Client: The target is an EthD family reductase from a Planctomycetota bacterium: MFRLTAVYPAADGAKFDWDYYTTKHFDLVREACGPHGLVAAGAVQCVPGPDGSSPPYVAVANIDFESAEKFAAAFPVAAPILMGDIPNFTTIQPIITVGPVHS

The starting minibinder is: SLRKELDDFEKELKTAPPKTQREMQEPLNKIQDLYNAAKNAGSEALLRRVKQMFSILAKAWVAAQ

Predicted structure:
């Protein structure tokens, strides 16, 4: 299994529209990636620390593909759509990482 | 011109692809900017070129693993 992780670093004053993200944005994820061996897609809404402090990331998304080859086939189609949709839910620019999943 | 920008950046990606995760973010943003420009120009040929750049990047990412 091969995973793309999108990390949204916390930033003062930055908005993050969770309703849009968990509905419209992830509909686009499933639509664009589904033909290319998509296994799972989801996100963690990161909670404040015990002292109420902001978390280092507001959101962490994982998009799982059957293989690295499936990811590589999906990326040219999905990336422009999904990256282009970011302004609809946040001003935060995500950090993107990919790799094999070990368990 | 947009075509020249695409030609120059594609050559750069092929000859010196990003090697670290830290180096991946700037090319991603640049390719997205070129995609938006090609889309606004209404050129399917330029859009196909930009999709190839995303593919080059994805393959480099996979190979780095």
């Amino acid at each position: 299994m091969f995973r793309l992780t999108a990390v949204y670093p916390a930033a003062d004053g930055a908005k993050f529209d969770w309703d849009y993200y968990t509905t419209k944005h992830f509909d686009l994820v499933r639509e664009a990636c589904g033909p290319h061996g998509l296994v799972a897609a989801g996100a963690v809404q990161c909670v404040p620390g015990p002292d109420g402090s902001s978390p280092p990331y507001v959101a962490v998304a994982n998009i799982d593909f059957e293989s690295a080859e499936k990811f590589a086939a999906a990326f040219p189609v999905a990336a422009p759509i999904l990256m282009g949709d970011i302004p609809n839910f946040t001003t935060i620019q995500p950090i993107i990482t990919v790799g094999p999943v070990h368990s | 011109s947009l075509r020249k920008e695409l030609d120059d950046f594609e050559k750069e990606l092929k000859t010196a692809p990003p090697k670290t995760q830290r180096e991946m973010q700037e090319p991603l943003n640049k390719i997205q900017d070129l995609y938006n420009a090609a889309k606004n120009a209404g050129s399917e040929a330029l859009l196909r070129r930009v999709k190839q750049m995303f593919s080059i990047l994805a393959k480099a990412w996979v190979a780095a693993q």

Consultant: Every structure and binding change here is computed, not measured.

Client: In the binder's second helix, N29 hydrogen-bonds to target Q93, and in its third, K51 grazes target P76. Are N29→D and K51→V tolerated?

Consultant: No, predicted affinity falls sharply. No credible bound arrangement emerges, so contacts cannot explain the loss.

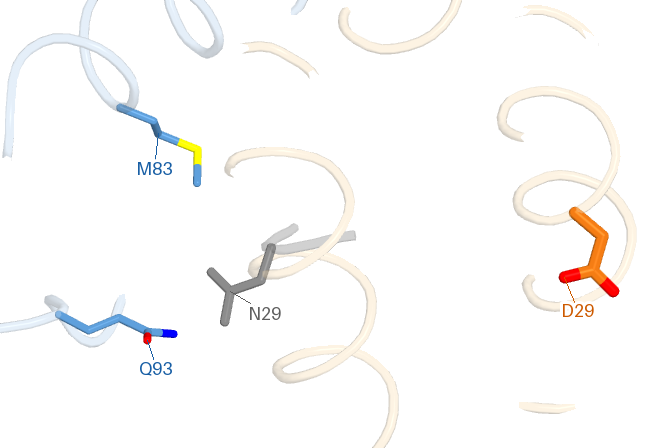
N29→D overlaid on the earlier pose near target M83 and Q93, with the old side chain gray, the new orange and target residues blue. The close-ups each come from a single predicted structure, whose polar contacts are dashed; the text follows the consensus of the predictions, so the two can differ.

Client: At the same positions, do N29→F and K51→E bring stronger binding?

Consultant: Yes, stronger binding is predicted, and this becomes the working design. F29 trades the hydrogen bond for contact with target M83, Q93 and P94, while E51 still only grazes P76. The ring covering nonpolar surface probably helps, though the mutations are not separated.

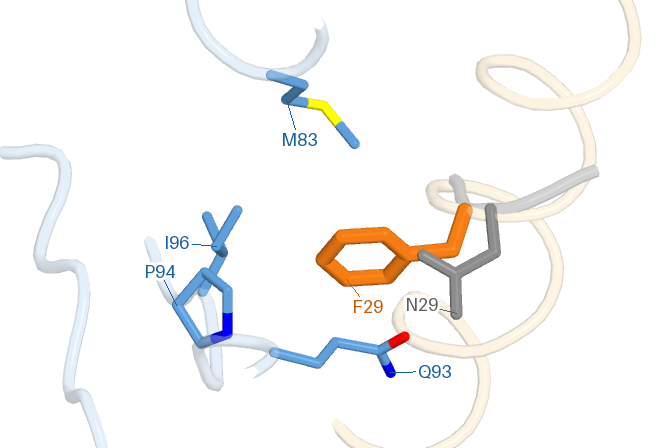
N29→F beside target M83, Q93, P94 and I96.

Client: L6, in the binder's first helix, has no lasting target contact. Does L6→I change the hold?

Consultant: Yes, the modelled hold improves, so I6 is kept. It makes no lasting contact either, leaving the gain unexplained.

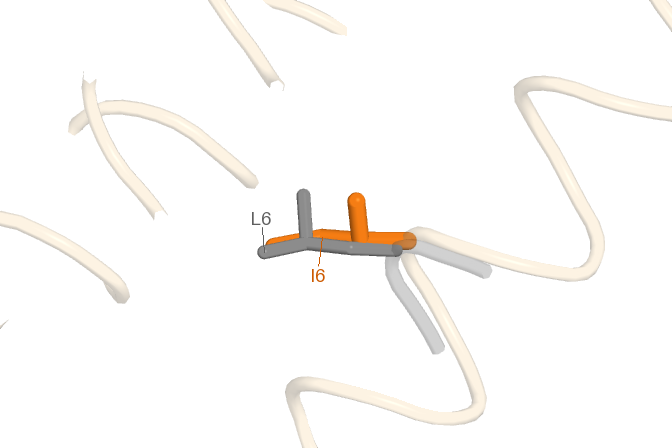
L6→I, with no target residue close enough to show.

Client: Binder L28 rests against target F75, M83 and I96, next to F29. Are L28→N and F29→A tolerated?

Consultant: No, much predicted affinity is lost. N28 keeps only M83, A29 just brushes Q93, and binder Q32 loses its contact and backbone hydrogen bond with target P80. Removing two hydrophobic side chains likely leaves this patch poorly covered.

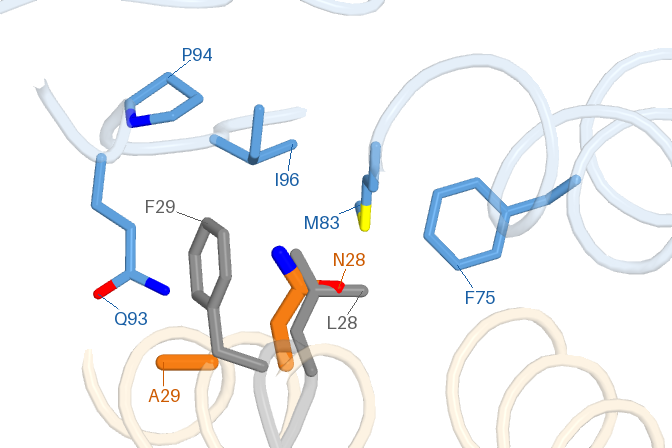
L28→N and F29→A near target F75, M83, Q93, P94 and I96.

Client: Binder S55 touches target P76, and A58 meets target A72 and F75. Do S55→F and A58→G strengthen binding?

Consultant: No, predicted binding is about level, and neither is kept. F55 still touches P76, while G58 only skims target F71 and F75. Small gains and losses elsewhere may cancel.

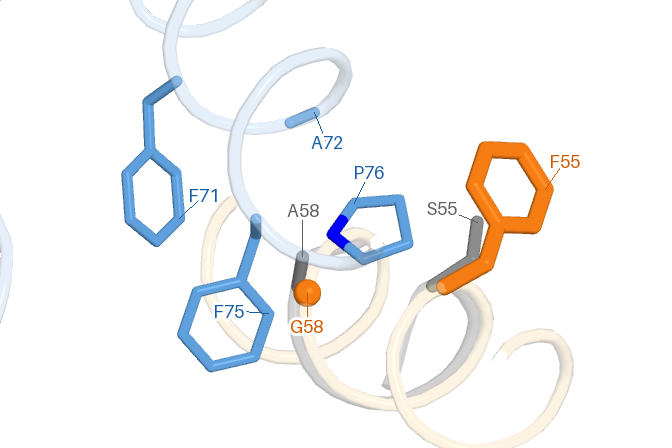
S55→F and A58→G near target F71, A72, F75 and P76.

Client: Does L28→Y alone, against target F75, M83 and I96, alter the hold?

Consultant: Yes, the computed hold is far weaker. Y28 touches the same three residues, so contacts don't explain it. Perhaps the site suits leucine's shape better than a bulky ring with a hydroxyl.

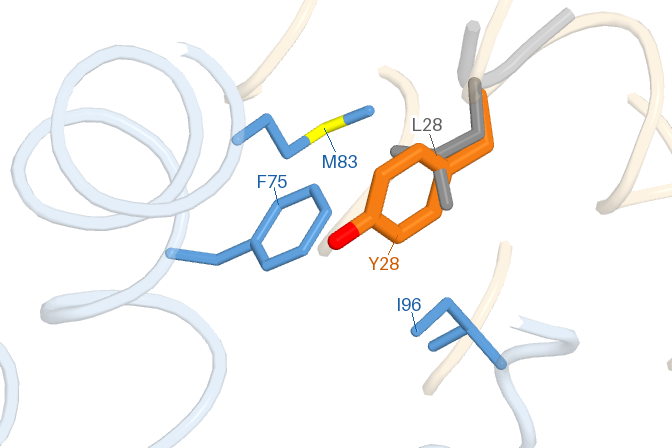
L28→Y among target F75, M83 and I96.

Client: Binder F29 covers target M83, Q93 and P94, and E51 skims P76. Does affinity survive F29→S with E51→D?

Consultant: No, predicted affinity drops steeply, with no reliable docked structure. Losing the ring is a plausible cause, but D51 may contribute.

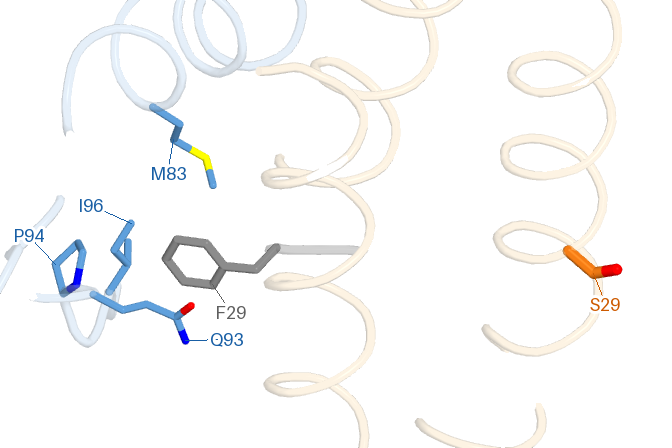
F29→S overlaid on the earlier pose near target M83, Q93, P94 and I96.

Client: Does F29→R by itself, at that same patch, bind more strongly?

Consultant: No, predicted binding is much weaker, again without a convincing complex. This isolates position 29 and suggests a flexible, charged side chain cannot replace the ring.

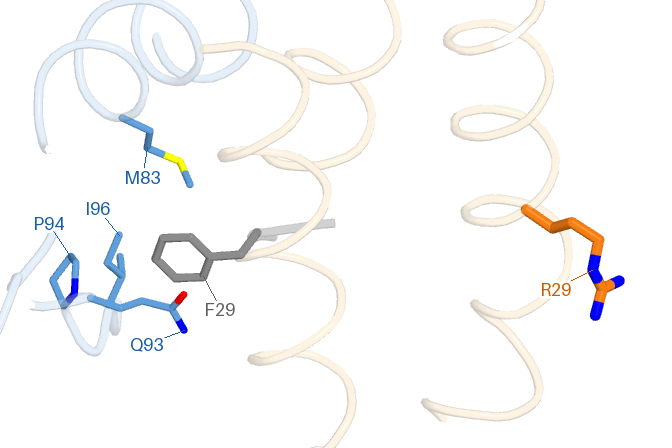
F29→R overlaid on the earlier pose near target M83, Q93, P94 and I96.

Client: R49, in the binder's third helix, makes no regular target contact. Does R49→M, with F29→Q at that patch, change the hold?

Consultant: Yes, the modelled hold is far poorer. The binder sits differently, with Q29 lacking stable contact and M49 meeting target P80 and M83. Losing one hydrophobic anchor while adding another elsewhere may encourage the shift.

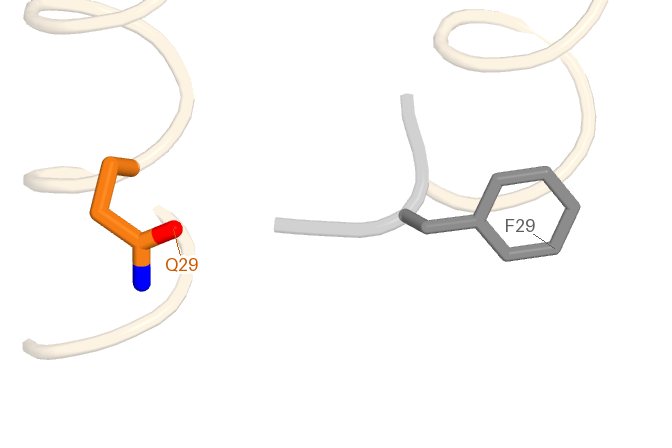
F29→Q with the old binder overlaid on the new pose and no target residue near enough to show.

Client: Binder F54 lies across target F75, P76, A79 and P80. Is F54→E tolerated?

Consultant: No, the predicted loss is large. E54 retains only the two prolines, and its charge is probably costly on this nonpolar stretch of helix.

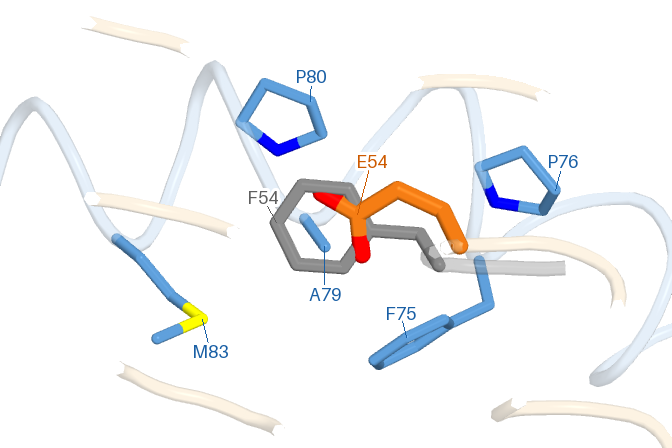
F54→E near target F75, P76, A79, P80 and M83.

Client: At those two phenylalanine sites, do F29→L and F54→Y bring stronger binding?

Consultant: No, predicted binding weakens. Y54 keeps all four target contacts, but L29 reaches only Q93. Uncovering M83 and P94 may be responsible, though the added hydroxyl could matter too.

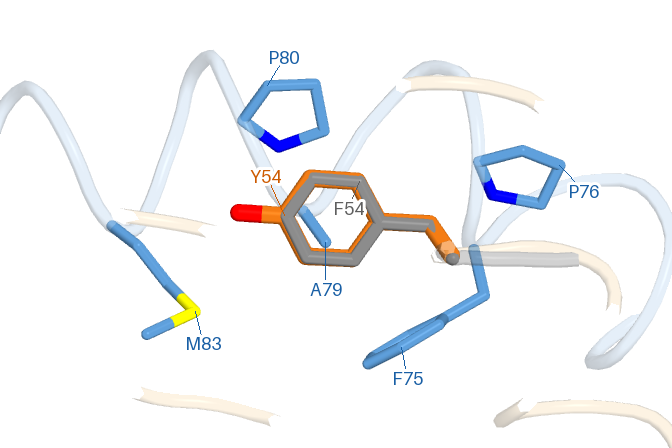
F54→Y near target F75, P76, A79, P80 and M83.

Client: Y35, in the binder's second helix, leans on target P80. Does Y35→Q affect the hold?

Consultant: Yes, the predicted hold weakens greatly. Q35 still touches P80 and hydrogen-bonds to its backbone, while binder Q32 leaves P80 for the backbone of target M83. The new bonds apparently cannot replace an aromatic face against proline.

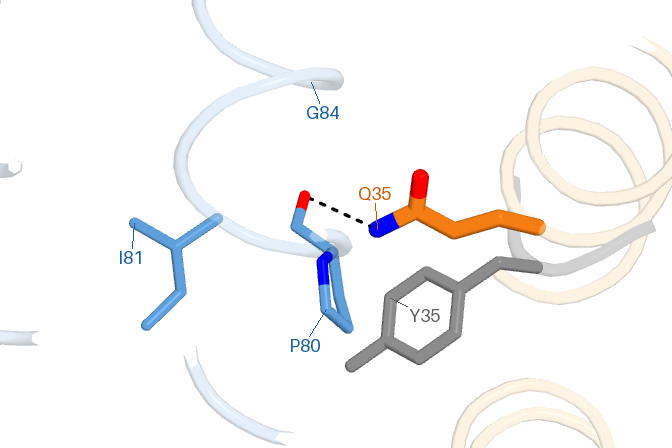
Y35→Q near target P80, I81 and G84.

Client: Is F54→L tolerated against target F75, P76, A79 and P80?

Consultant: No, computed affinity falls a long way. L54 misses A79 while keeping the rest. Hydrophobicity alone seems insufficient, and the ring's breadth probably matters.

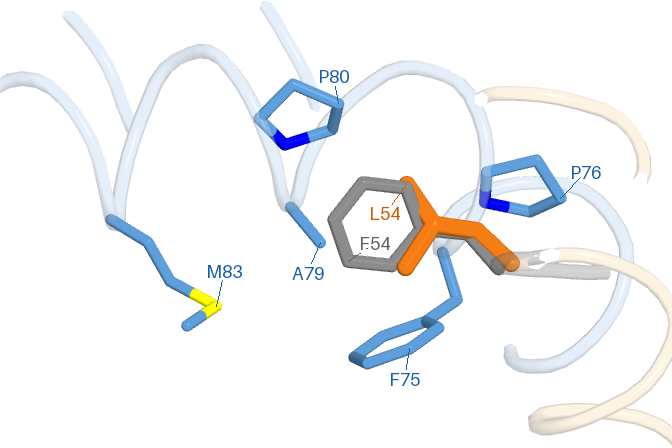
F54→L near target F75, P76, A79, P80 and M83.

Client: Binder V62 nestles against target A68 and F71. Does V62→Q strengthen binding?

Consultant: No, weaker binding is expected. Q62 keeps A68 and hydrogen-bonds to target E69, but leaves F71. An exposed hydrogen bond competes with water and likely repays less than the lost nonpolar contact.

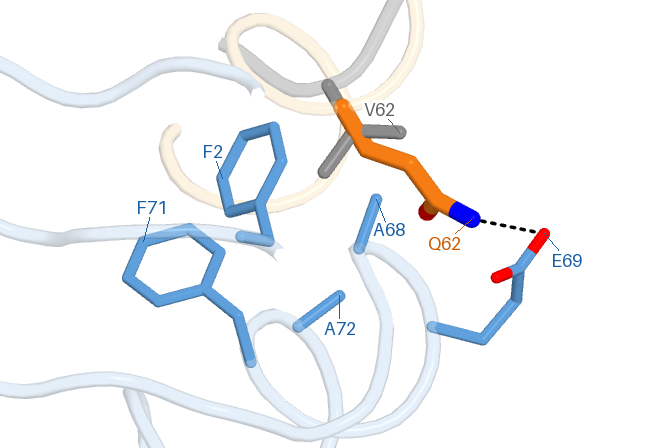
V62→Q near target F2, A68, E69, F71 and A72.

Client: The binder's last residue, Q65, touches target F2 and P100. Does Q65→M, with F29→L at the M83 patch, change the hold?

Consultant: Yes, the modelled hold loosens. M65 keeps both contacts, while L29 again reaches only Q93 and binder Q32 loses some contact with P80. Two weaker variants now share L29, which casts suspicion on it without isolating it.

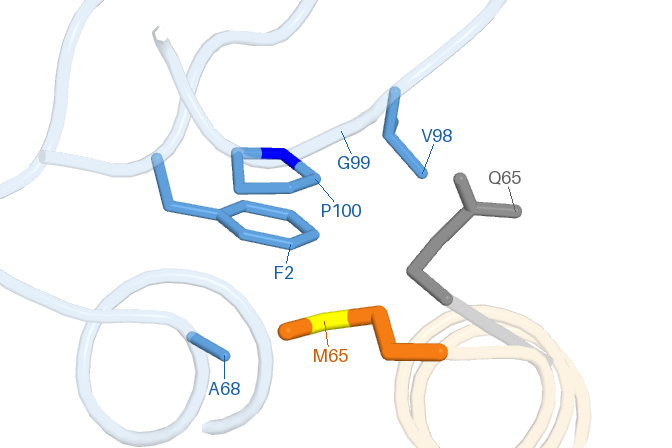
Q65→M near target F2, A68, V98, G99 and P100.

Client: Binder Q21, in the second helix, hydrogen-bonds to the backbone of target V98. W61, in the third, contacts target F71, F75, I96 and V98. Are Q21→M and W61→M tolerated?

Consultant: Yes, predicted affinity even improves greatly, and both join the working design. M21 lies against target T97 and V98, M61 keeps all but I96, and binder Q65 now hydrogen-bonds to the V98 backbone. Flexible methionines may fit this strand more snugly, but neither can be credited alone.

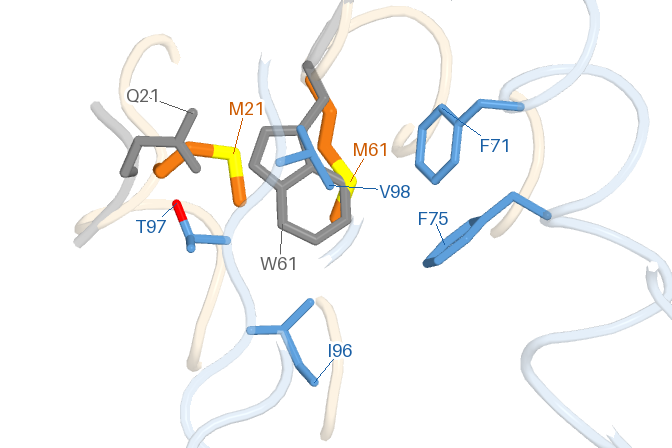
Q21→M and W61→M near target F71, F75, I96, T97 and V98.

Client: In the binder's third helix, L47 has no lasting target contact and S55 touches target P76. Do L47→M and S55→D bring stronger binding?

Consultant: No, predicted binding roughly matches the working design, so neither is kept. M47 remains uninvolved, D55 still touches P76, and binder Q65 slips off target G99. Position 55 seems permissive.

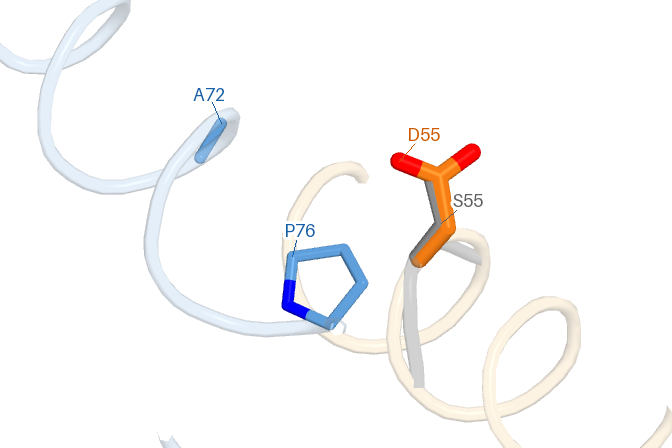
S55→D near target A72 and P76.

Client: Which design is best overall?

Consultant: The one carrying L6→I, Q21→M, N29→F, K51→E and W61→M. It has a confidently modelled interface and is predicted to bind far better than the start: SLRKEIDDFEKELKTAPPKTMREMQEPLFKIQDLYNAAKNAGSEALLRRVEQMFSILAKAMVAAQ

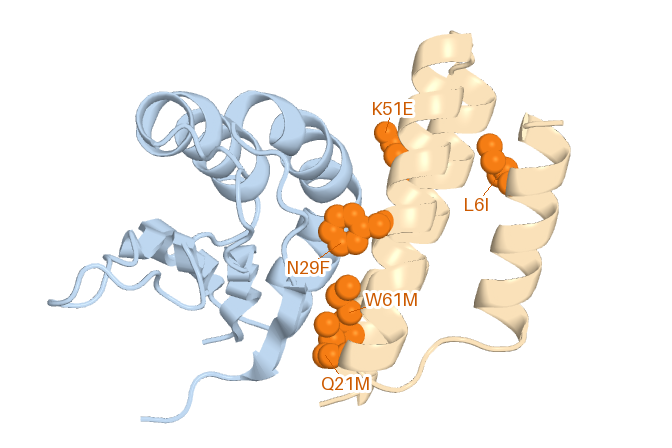
The final complex, with the target pale blue, the binder pale orange and side chains changed from the start as orange spheres.

Client: What does this target want from a binder?

Consultant: The predictions favor nonpolar side chains of the right shape, carried on two helices. Binder F54 and Y35 provide aromatic faces for the target helix around P76 and P80. L28 fits among target F75, M83 and I96, F29 covers target M83 and P94, and compact V62 meets target A68 and F71. Methionines at binder positions 21 and 61 are favored as a pair beside target V98, while binder Q25, Q32 and Q65 hydrogen-bond to the target backbone at I96, P80 and V98.

Position 55 appears flexible in what it accepts. The predictions discourage polar or charged replacements at 28, 29, 35, 54 and 62, even where these add a hydrogen bond, as well as tyrosine at 28 or leucine at 54.